The target was the DUF4180 domain-containing protein from Thioclava, of which the sequence shown may be a single domain.

Target sequence: MIEKMDNAPGGITGFEVSGTVLAHDVTEALRVVAPSDRLLVQVAPRFDGYMAELVGGMRRACRDGQAERCALIVPKDMRSEATMQGEGDGFRVFTARDEAERWLAA

Starting binder, a 78-residue minibinder: MRERERLRERLRRFLERRRPLLDRAGEAGPLTYEDVSARLERLANAIIETGDPEDARFYVDRIREAYREIEALERRLQ

Computed backbone of the complex, before any changes:
């Protein structure tokens, strides 16, 4: 499941990811992200999807100019799996939401 | 021998036996062997670390589904 957050800071479009998430779910959810927006995605502990499909969708959004910066927040035990997909080009992985929000605001 | 270590060992053997299949599928598709392995290892670790039987059952069901998907892929590529 991927759902838009109600409580994201201004200028940030946020999503929470839990349970089963497929590649087309990511593409569909990110369609609402406006150009020059900052994207924040928080992964819940119960995430059972493929990290490659989630990160792939987020990185495409940054490459294609849908989002200026993309931050992925994961539980600590998922950090290596998330960074295995590659960071850079406006995409970064965090384990703390406040750090992600600060980076998005910089 | 701990039951959790047996789960990880069974998973490791299952994936290793199917590495050539998964490598071939990864060349043609979006998910590599490493992507599949990382997900299944994460689910197995979650079973090991959770104190909640409902969470453990949830993760076991996801691993079983993944096994079925890989076995279905085997049948299609034979």
């Amino acid at each position: 499941m991927i759902e838009k957050m109600d409580n994201a800071p201004g200028g940030i479009t946020g999503f929470e990811v839990s349970g089963t998430v497929l590649a087309h779910d990511v593409t569909e959810a990110l369609r609402v992200v406006a150009p020059s927006d900052r994207l924040l995605v928080q992964v819940a502990p119960r995430f059972d999807g493929y990290m490659a499909e989630l990160v792939g969708g987020m990185r495409r959004a940054c490459r294609d100019g849908q989002a200026e910066r993309c931050a992925l927040i994961v539980p600590k035990d998922m950090r290596s799996e998330a960074t295995m997909q590659g960071e850079g080009d406006g995409f970064r992985v965090f384990t703390a939401r406040d750090e992600a929000e600060r980076w998005l605001a910089a | 021998m701990r039951e959790r270590e047996r789960l990880r060992e069974r998973l490791r053997r299952f994936l290793e036996r199917r590495r050539p299949l998964l490598d071939r599928a990864g060349e043609a598709g979006p998910l590599t062997y490493e992507d599949v392995s990382a997900r299944l290892e994460r689910l197995a670790n979650a079973i090991i670390e959770t104190g909640d039987p409902e969470d453990a059952r949830f993760y076991v069901d996801r691993i079983r589904e993944a096994y079925r998907e890989i076995e279905a892929l085997e049948r299609r590529l034979q």

All structures and changes in binding described here were predicted by computation, and none was measured.

The first variant carried Tyr59Glu, in helix 3 of the binder, where the tyrosine had hydrogen-bonded to the backbone of target Pro45 and packed against target Arg46. It was predicted to bind more weakly than the starting design. Glu59 only grazed Arg46 and made no bond to Pro45. Other contacts shifted too: binder Arg39, for example, traded a hydrogen bond to the backbone of target Asp48 for a salt bridge with its side chain. A carboxylate might seem a natural partner for Arg46, but it probably made a poor substitute for a flat ring lying against this loop.

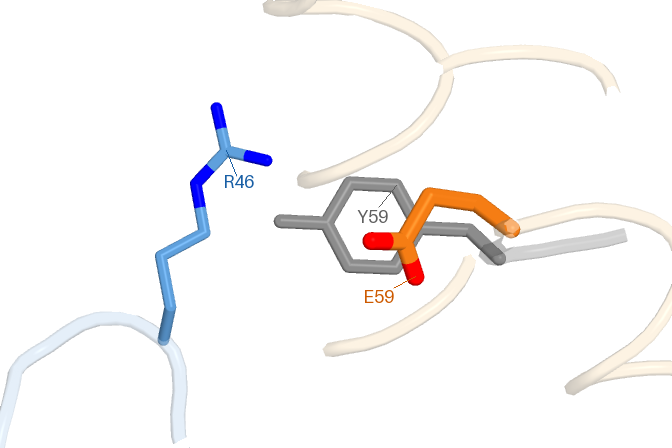
Tyr59Glu beside target Arg46, with the old binder laid onto the new pose; in all close-ups the old side chain is gray, the new one orange and the target's residues blue. Throughout, dashed lines are the polar contacts of just the one model drawn; some don't hold up in repeat predictions, and the text doesn't count them.

Arg42Gln altered a helix 2 residue that had hydrogen-bonded to the backbone of target Phe47 and Gly49, packed against Phe47, Met78 and Glu81, and formed a salt bridge with Glu81. The variant came out far behind the starting design in the prediction, and it could not be placed on the target with confidence. Glutamine is shorter and neutral, so it presumably could not link the loop backbone to the acidic helix residue as the guanidinium group had.

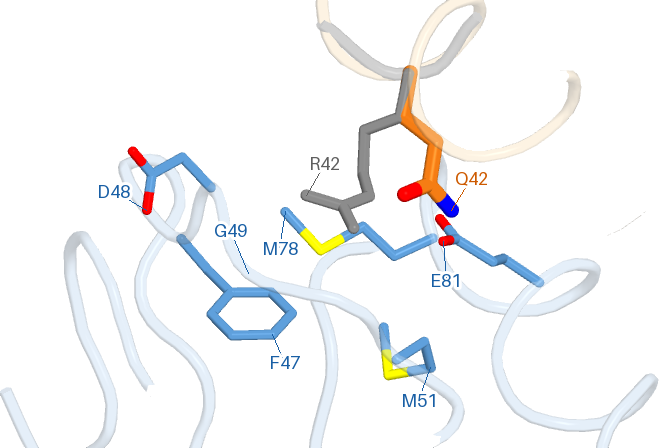
Arg42Gln, laid onto the earlier design's pose, among target Phe47, Gly49, Met78 and Glu81.

Also in helix 2, Val36Pro replaced a valine that had rested against target Tyr50. Predicted binding was much worse, with no reliable bound arrangement. Proline lacks a backbone amide hydrogen and restricts the chain, so it may have distorted this part of the helix as well as disturbing the nonpolar contact with Tyr50.

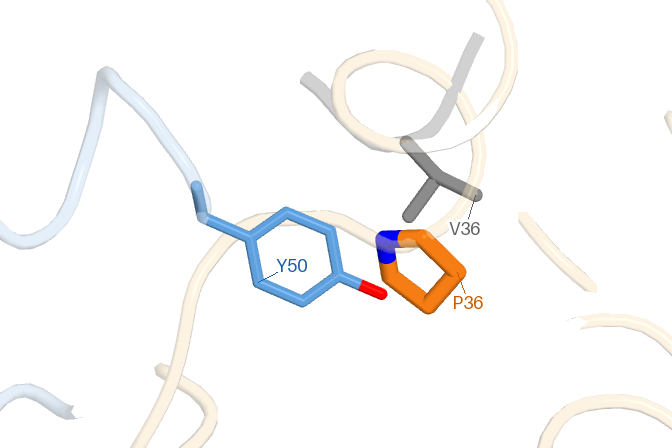
Val36Pro, laid onto the earlier design's pose, next to target Tyr50.

Tyr59Gln exchanged the tyrosine that had contacted target Pro45 and Arg46 for a neutral amide. This variant fell behind the starting design in the prediction, and its position on the target was uncertain. Because glutamate and glutamine had both fared worse, the missing ring was a likelier explanation than the charge of the replacement.

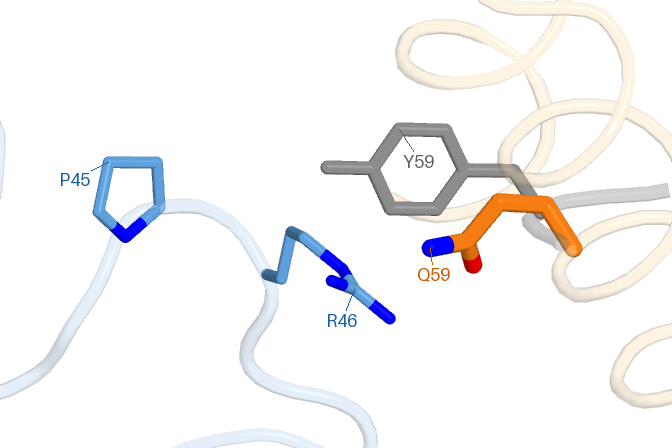
Tyr59Gln with target Pro45 and Arg46.

The neighboring helix 3 residue, which had packed against target Arg46 and Asp48, was changed by Phe58Trp. The variant was predicted to bind much more tightly and became the running best. Trp58 kept those contacts and also reached target Gly19 and Phe47. Binder Arg39 gave up its bond to the Asp48 backbone in favor of a salt bridge with Asp48 and a hydrogen bond to target Tyr50, while binder Arg42 no longer packed against Glu81. The larger indole probably helped by spanning two target loops, covering surface that a phenyl ring had left partly open.

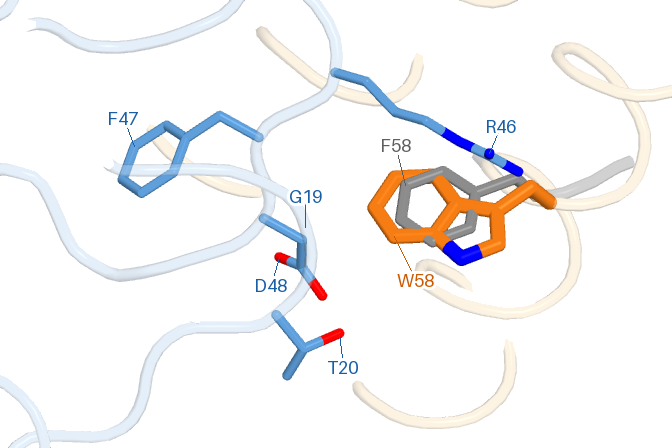
Phe58Trp with target Gly19, Thr20, Arg46, Phe47 and Asp48.

On the Trp58 background, Arg62Tyr replaced a helix 3 arginine that had packed against target Asp48 and formed a salt bridge with it. The prediction put this variant far behind the running best and gave no dependable model of the complex. Tyrosine removed a positive charge beside the aspartate, and its rigid ring may also have fitted poorly where a flexible chain had lain.

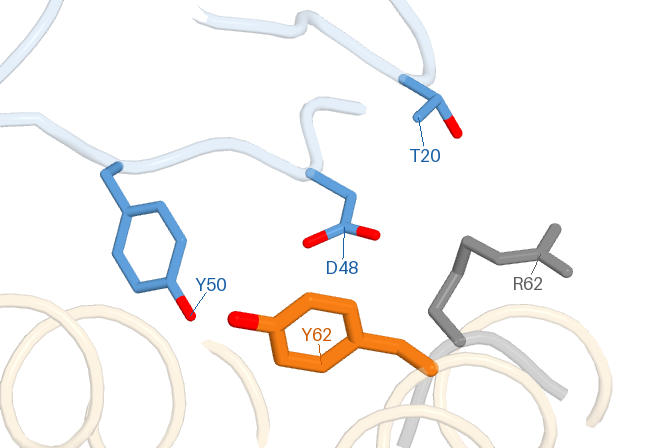
Arg62Tyr, laid onto the earlier design's pose, near target Thr20, Asp48 and Tyr50.

Asp35Asn changed a helix 2 residue that had packed against target Ala52 and hydrogen-bonded to target Gln85. It was predicted to bind worse than the running best. Asn35 made only glancing contact with Tyr50, Ala52, Met84 and Gln85, and binder Pro30 took over from Leu31 in packing against target Glu53. As the two side chains are nearly the same size, the carboxylate was probably the better hydrogen-bond acceptor for Gln85 and helped to seat this end of the helix.

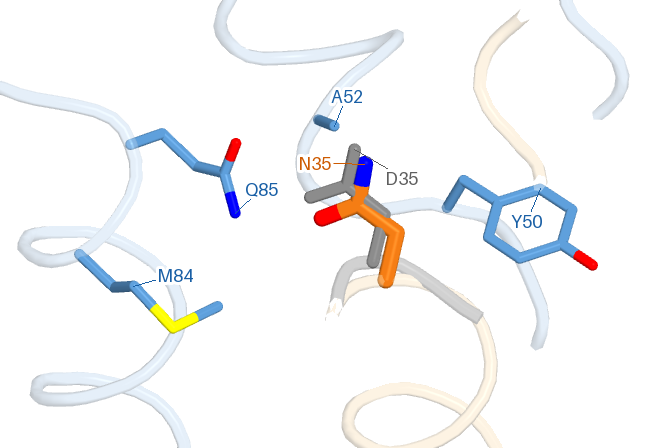
Asp35Asn with target Tyr50, Ala52, Met84 and Gln85.

In helix 3, Asp55Lys reversed the charge of a residue that had formed a salt bridge with target Arg46. Much weaker binding was predicted, and no trustworthy placement of the binder emerged. The likely cause was that an attractive pair had been replaced by two neighboring positive charges, close to where binder Trp58 lay against the same arginine.

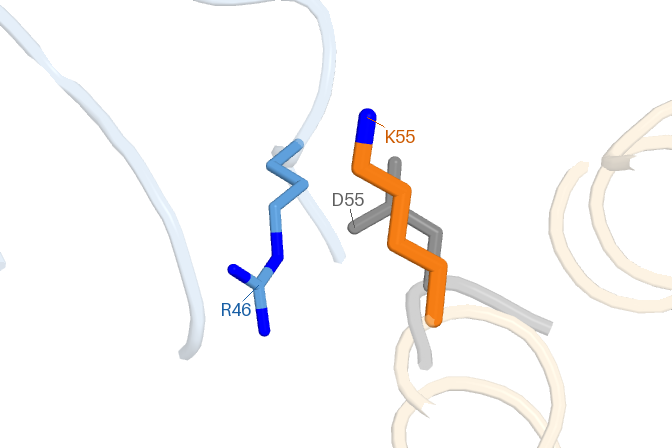
Asp55Lys beside target Arg46.

Asp35Glu lengthened the acidic side chain that had contacted target Ala52 and Gln85. The variant came out behind the running best in the prediction. Glu35 nevertheless kept both the packing and the hydrogen bond, and binder Arg42 regained its packing against target Glu81, so the contacts did not explain the result. Taken with Asp35Asn, it suggested that the short reach of aspartate mattered as well as its charge.

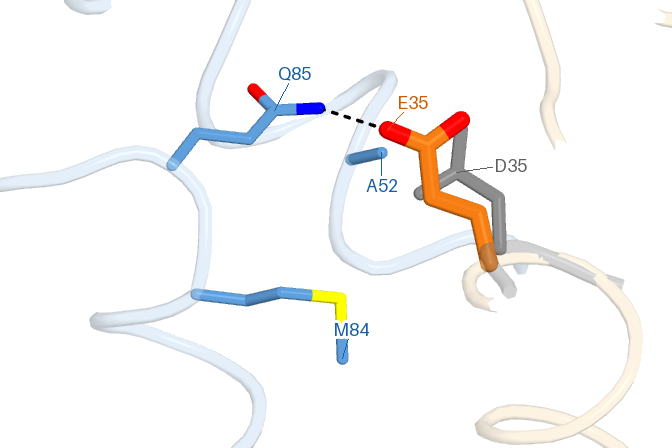
Asp35Glu with target Ala52, Met84 and Gln85.

Arg42Tyr put an aromatic ring in place of the arginine that had bonded to the backbone of target Phe47 and Gly49, packed against Phe47 and Met78, and paired with Glu81. This variant was predicted to bind far more weakly, and its bound position was unresolved. Although tyrosine offered length and a surface for packing, its hydroxyl presumably could replace neither the multiple hydrogen-bond donors nor the charge of arginine.

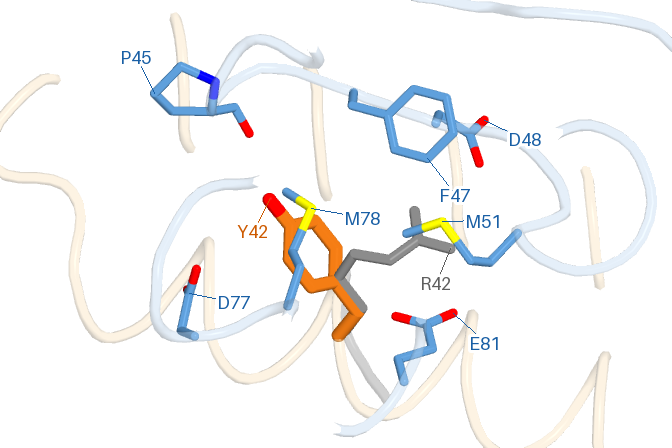
Arg42Tyr, laid onto the earlier design's pose, near target Phe47, Asp48, Met78 and Glu81.

Ile63Leu changed a helix 3 residue that had made no persistent contact with the target. The variant came out ahead in the prediction and became the running best, now carrying Phe58Trp/Ile63Leu. Leu63 made no persistent contact either, so the interface offered no direct explanation. Leucine is generally more favorable in a helix than the β-branched isoleucine, and it may have steadied the helix that presented Trp58, Tyr59 and Arg62.

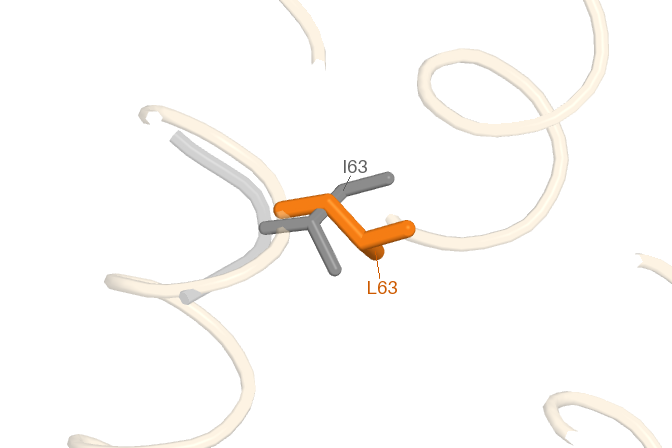
Ile63Leu, with no target residue close enough to be drawn.

Trp58Phe restored the original residue in place of the tryptophan that had packed against target Gly19, Arg46, Phe47 and Asp48. Binding was predicted to be weaker than for the running best. Phe58 still touched Gly19, Arg46 and Asp48 but did not reach Phe47, and binder Tyr59 exchanged its hydrogen bond to target Pro45 for packing against Arg46. Tryptophan had thus been favored on both backgrounds, probably because the larger ring covered the site more fully, including Phe47.

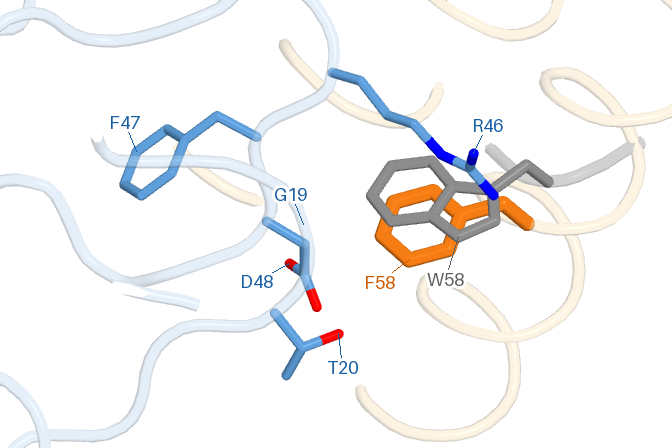
Trp58Phe with target Gly19, Thr20, Arg46, Phe47 and Asp48.

Tyr59His replaced a tyrosine whose steady contact in the running best was the hydrogen bond to the backbone of target Pro45. Predicted binding was about the same, and the mutation was not carried forward. His59 lacked that bond but packed against target Arg46, as binder Asp55 now did, while Trp58 lost its packing against target Asp48. The Pro45 bond therefore appeared dispensable when another ring took the place of tyrosine. This fitted the poorer results with glutamate and glutamine, although those had been tested on the starting design.

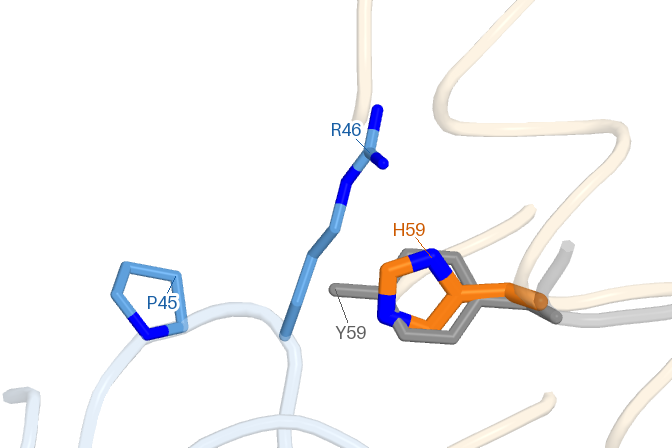
Tyr59His with target Pro45 and Arg46.

Leu43Trp enlarged a helix 2 residue that had packed against target Asp48. The variant finished far behind the running best in the prediction. Trp43 still touched Asp48, and binder Arg39 gained a bond to the Asp48 backbone, but packing was lost between binder Val36 and target Tyr50, binder Arg39 and target Gly49, and binder Trp58 and target Gly19. Binder Glu49 also came close to the like-charged target Asp77. These scattered changes suggested that the indole was too bulky for the site and had shifted the binder on the target.

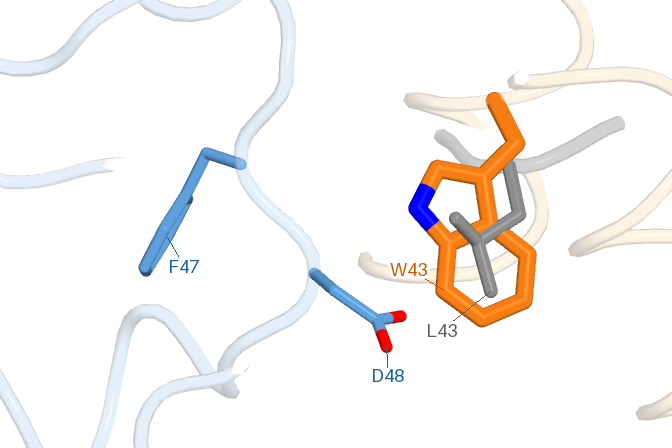
Leu43Trp with target Phe47 and Asp48.

Glu49Asp shortened an acidic helix 2 residue that had no lasting contact with the target in the running best. The prediction was essentially unchanged, and glutamate was retained. Asp49 also stayed clear of the target, so a change that preserved the charge probably had little to affect.

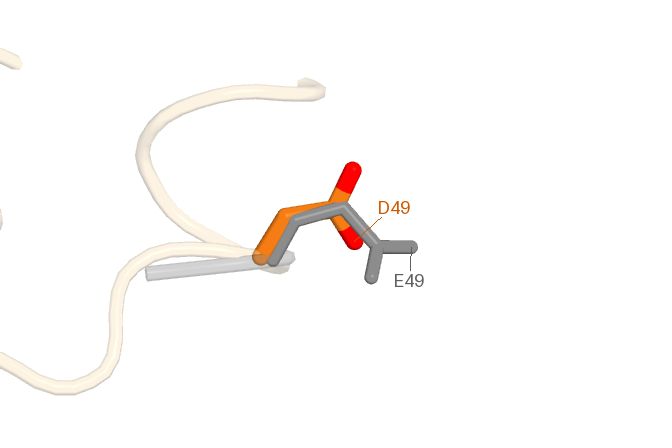
Glu49Asp, with no target residue near enough to be shown.

The adjacent helix 2 residue, likewise without steady target contact, was changed by Ile48Leu. This variant came out about level with the running best in the prediction and was not kept. Leu48 formed no steady contact with the target. The same exchange had helped at position 63, so that benefit probably depended on local surroundings and did not reflect a general advantage of leucine.

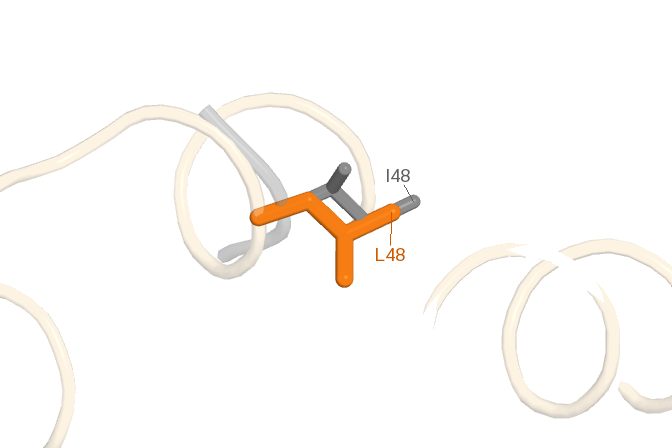
Ile48Leu, with no target residue within drawing distance.

Leu43Arg introduced a positive charge where leucine had packed against target Asp48. It was predicted to bind much worse than the running best. Yet Arg43 kept the packing and formed a salt bridge with Asp48, and binder Arg39 also packed against that residue, so the contacts alone did not account for the loss. With binder Arg39, Arg42 and Arg62 already nearby, another arginine may have crowded the site with bulk and like charge. Both larger replacements had fared badly, which pointed to a need for a compact nonpolar side chain.

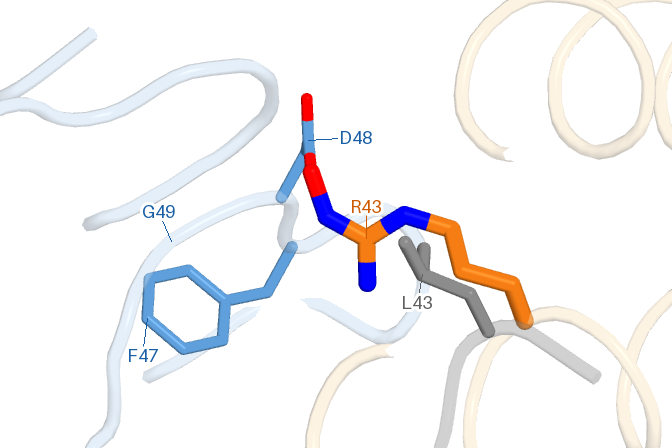
Leu43Arg with target Phe47, Asp48 and Gly49.

Arg42Ser put a small polar residue in place of the arginine that had connected target Phe47 and Gly49 with Met78 and Glu81. Far weaker binding was predicted, and the complex could not be modelled with confidence. Serine was presumably too short to span the site. Amide, aromatic and small hydroxyl side chains had all fared much worse here, consistent with a need for the combined reach, charge and hydrogen bonding of arginine.

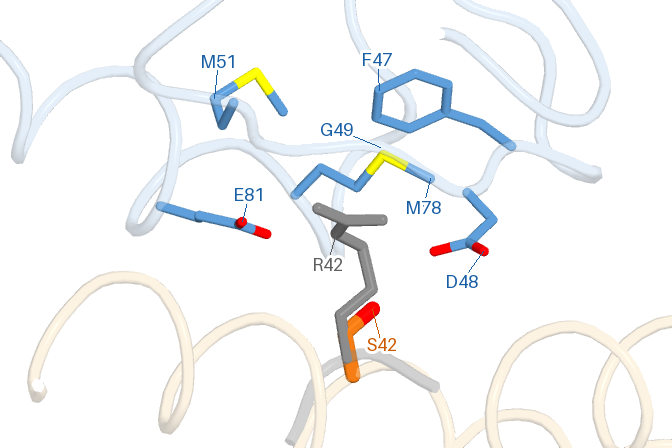
Arg42Ser, laid onto the earlier design's pose, among target Phe47, Gly49, Met78 and Glu81.

The best design overall carried Phe58Trp/Ile63Leu. It was predicted to bind far more tightly than the starting design, and its interface was modelled with confidence.

Final binder sequence: MRERERLRERLRRFLERRRPLLDRAGEAGPLTYEDVSARLERLANAIIETGDPEDARWYVDRLREAYREIEALERRLQ

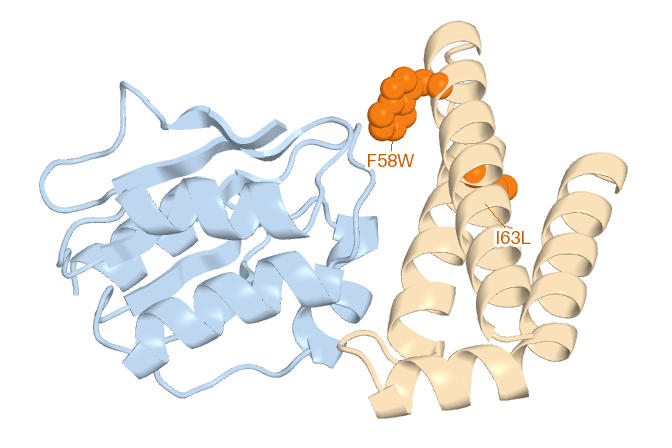
The whole final complex, with the target in pale blue, the binder in pale orange and the side chains that differ from the start as orange spheres.

Taken together, the predictions favored a binder that gripped the target loop from Pro45 to Tyr50 with helices 2 and 3. They favored arginine at binder position 42, bonding to the loop backbone and pairing with target Glu81, and tryptophan at 58, covering target Gly19 and Arg46 to Asp48. Target Arg46 was best met by an acidic residue at 55, with a ring at 59, either tyrosine or histidine. Around target Asp48, the preferred residues were a compact leucine at 43 and arginine at 62, although the latter retained only its packing in the final model. The salt bridge to Asp48 came instead from binder Arg39, which was never varied. Aspartate at 35 suited target Ala52 and Gln85, and valine at 36 lay against target Tyr50 along with the untested binder Leu31. Away from the interface, leucine was preferred at 63, while conservative changes at 48 and 49 made little difference.

The predictions disfavored every tested replacement of binder Arg42, along with asparagine or glutamate at 35, proline at 36, bulky or positively charged residues at 43, lysine at 55, glutamate or glutamine at 59 and tyrosine at 62. They rewarded extra bulk at 58, where it reached more of the target, but penalized it at 43, even when it brought a new salt bridge.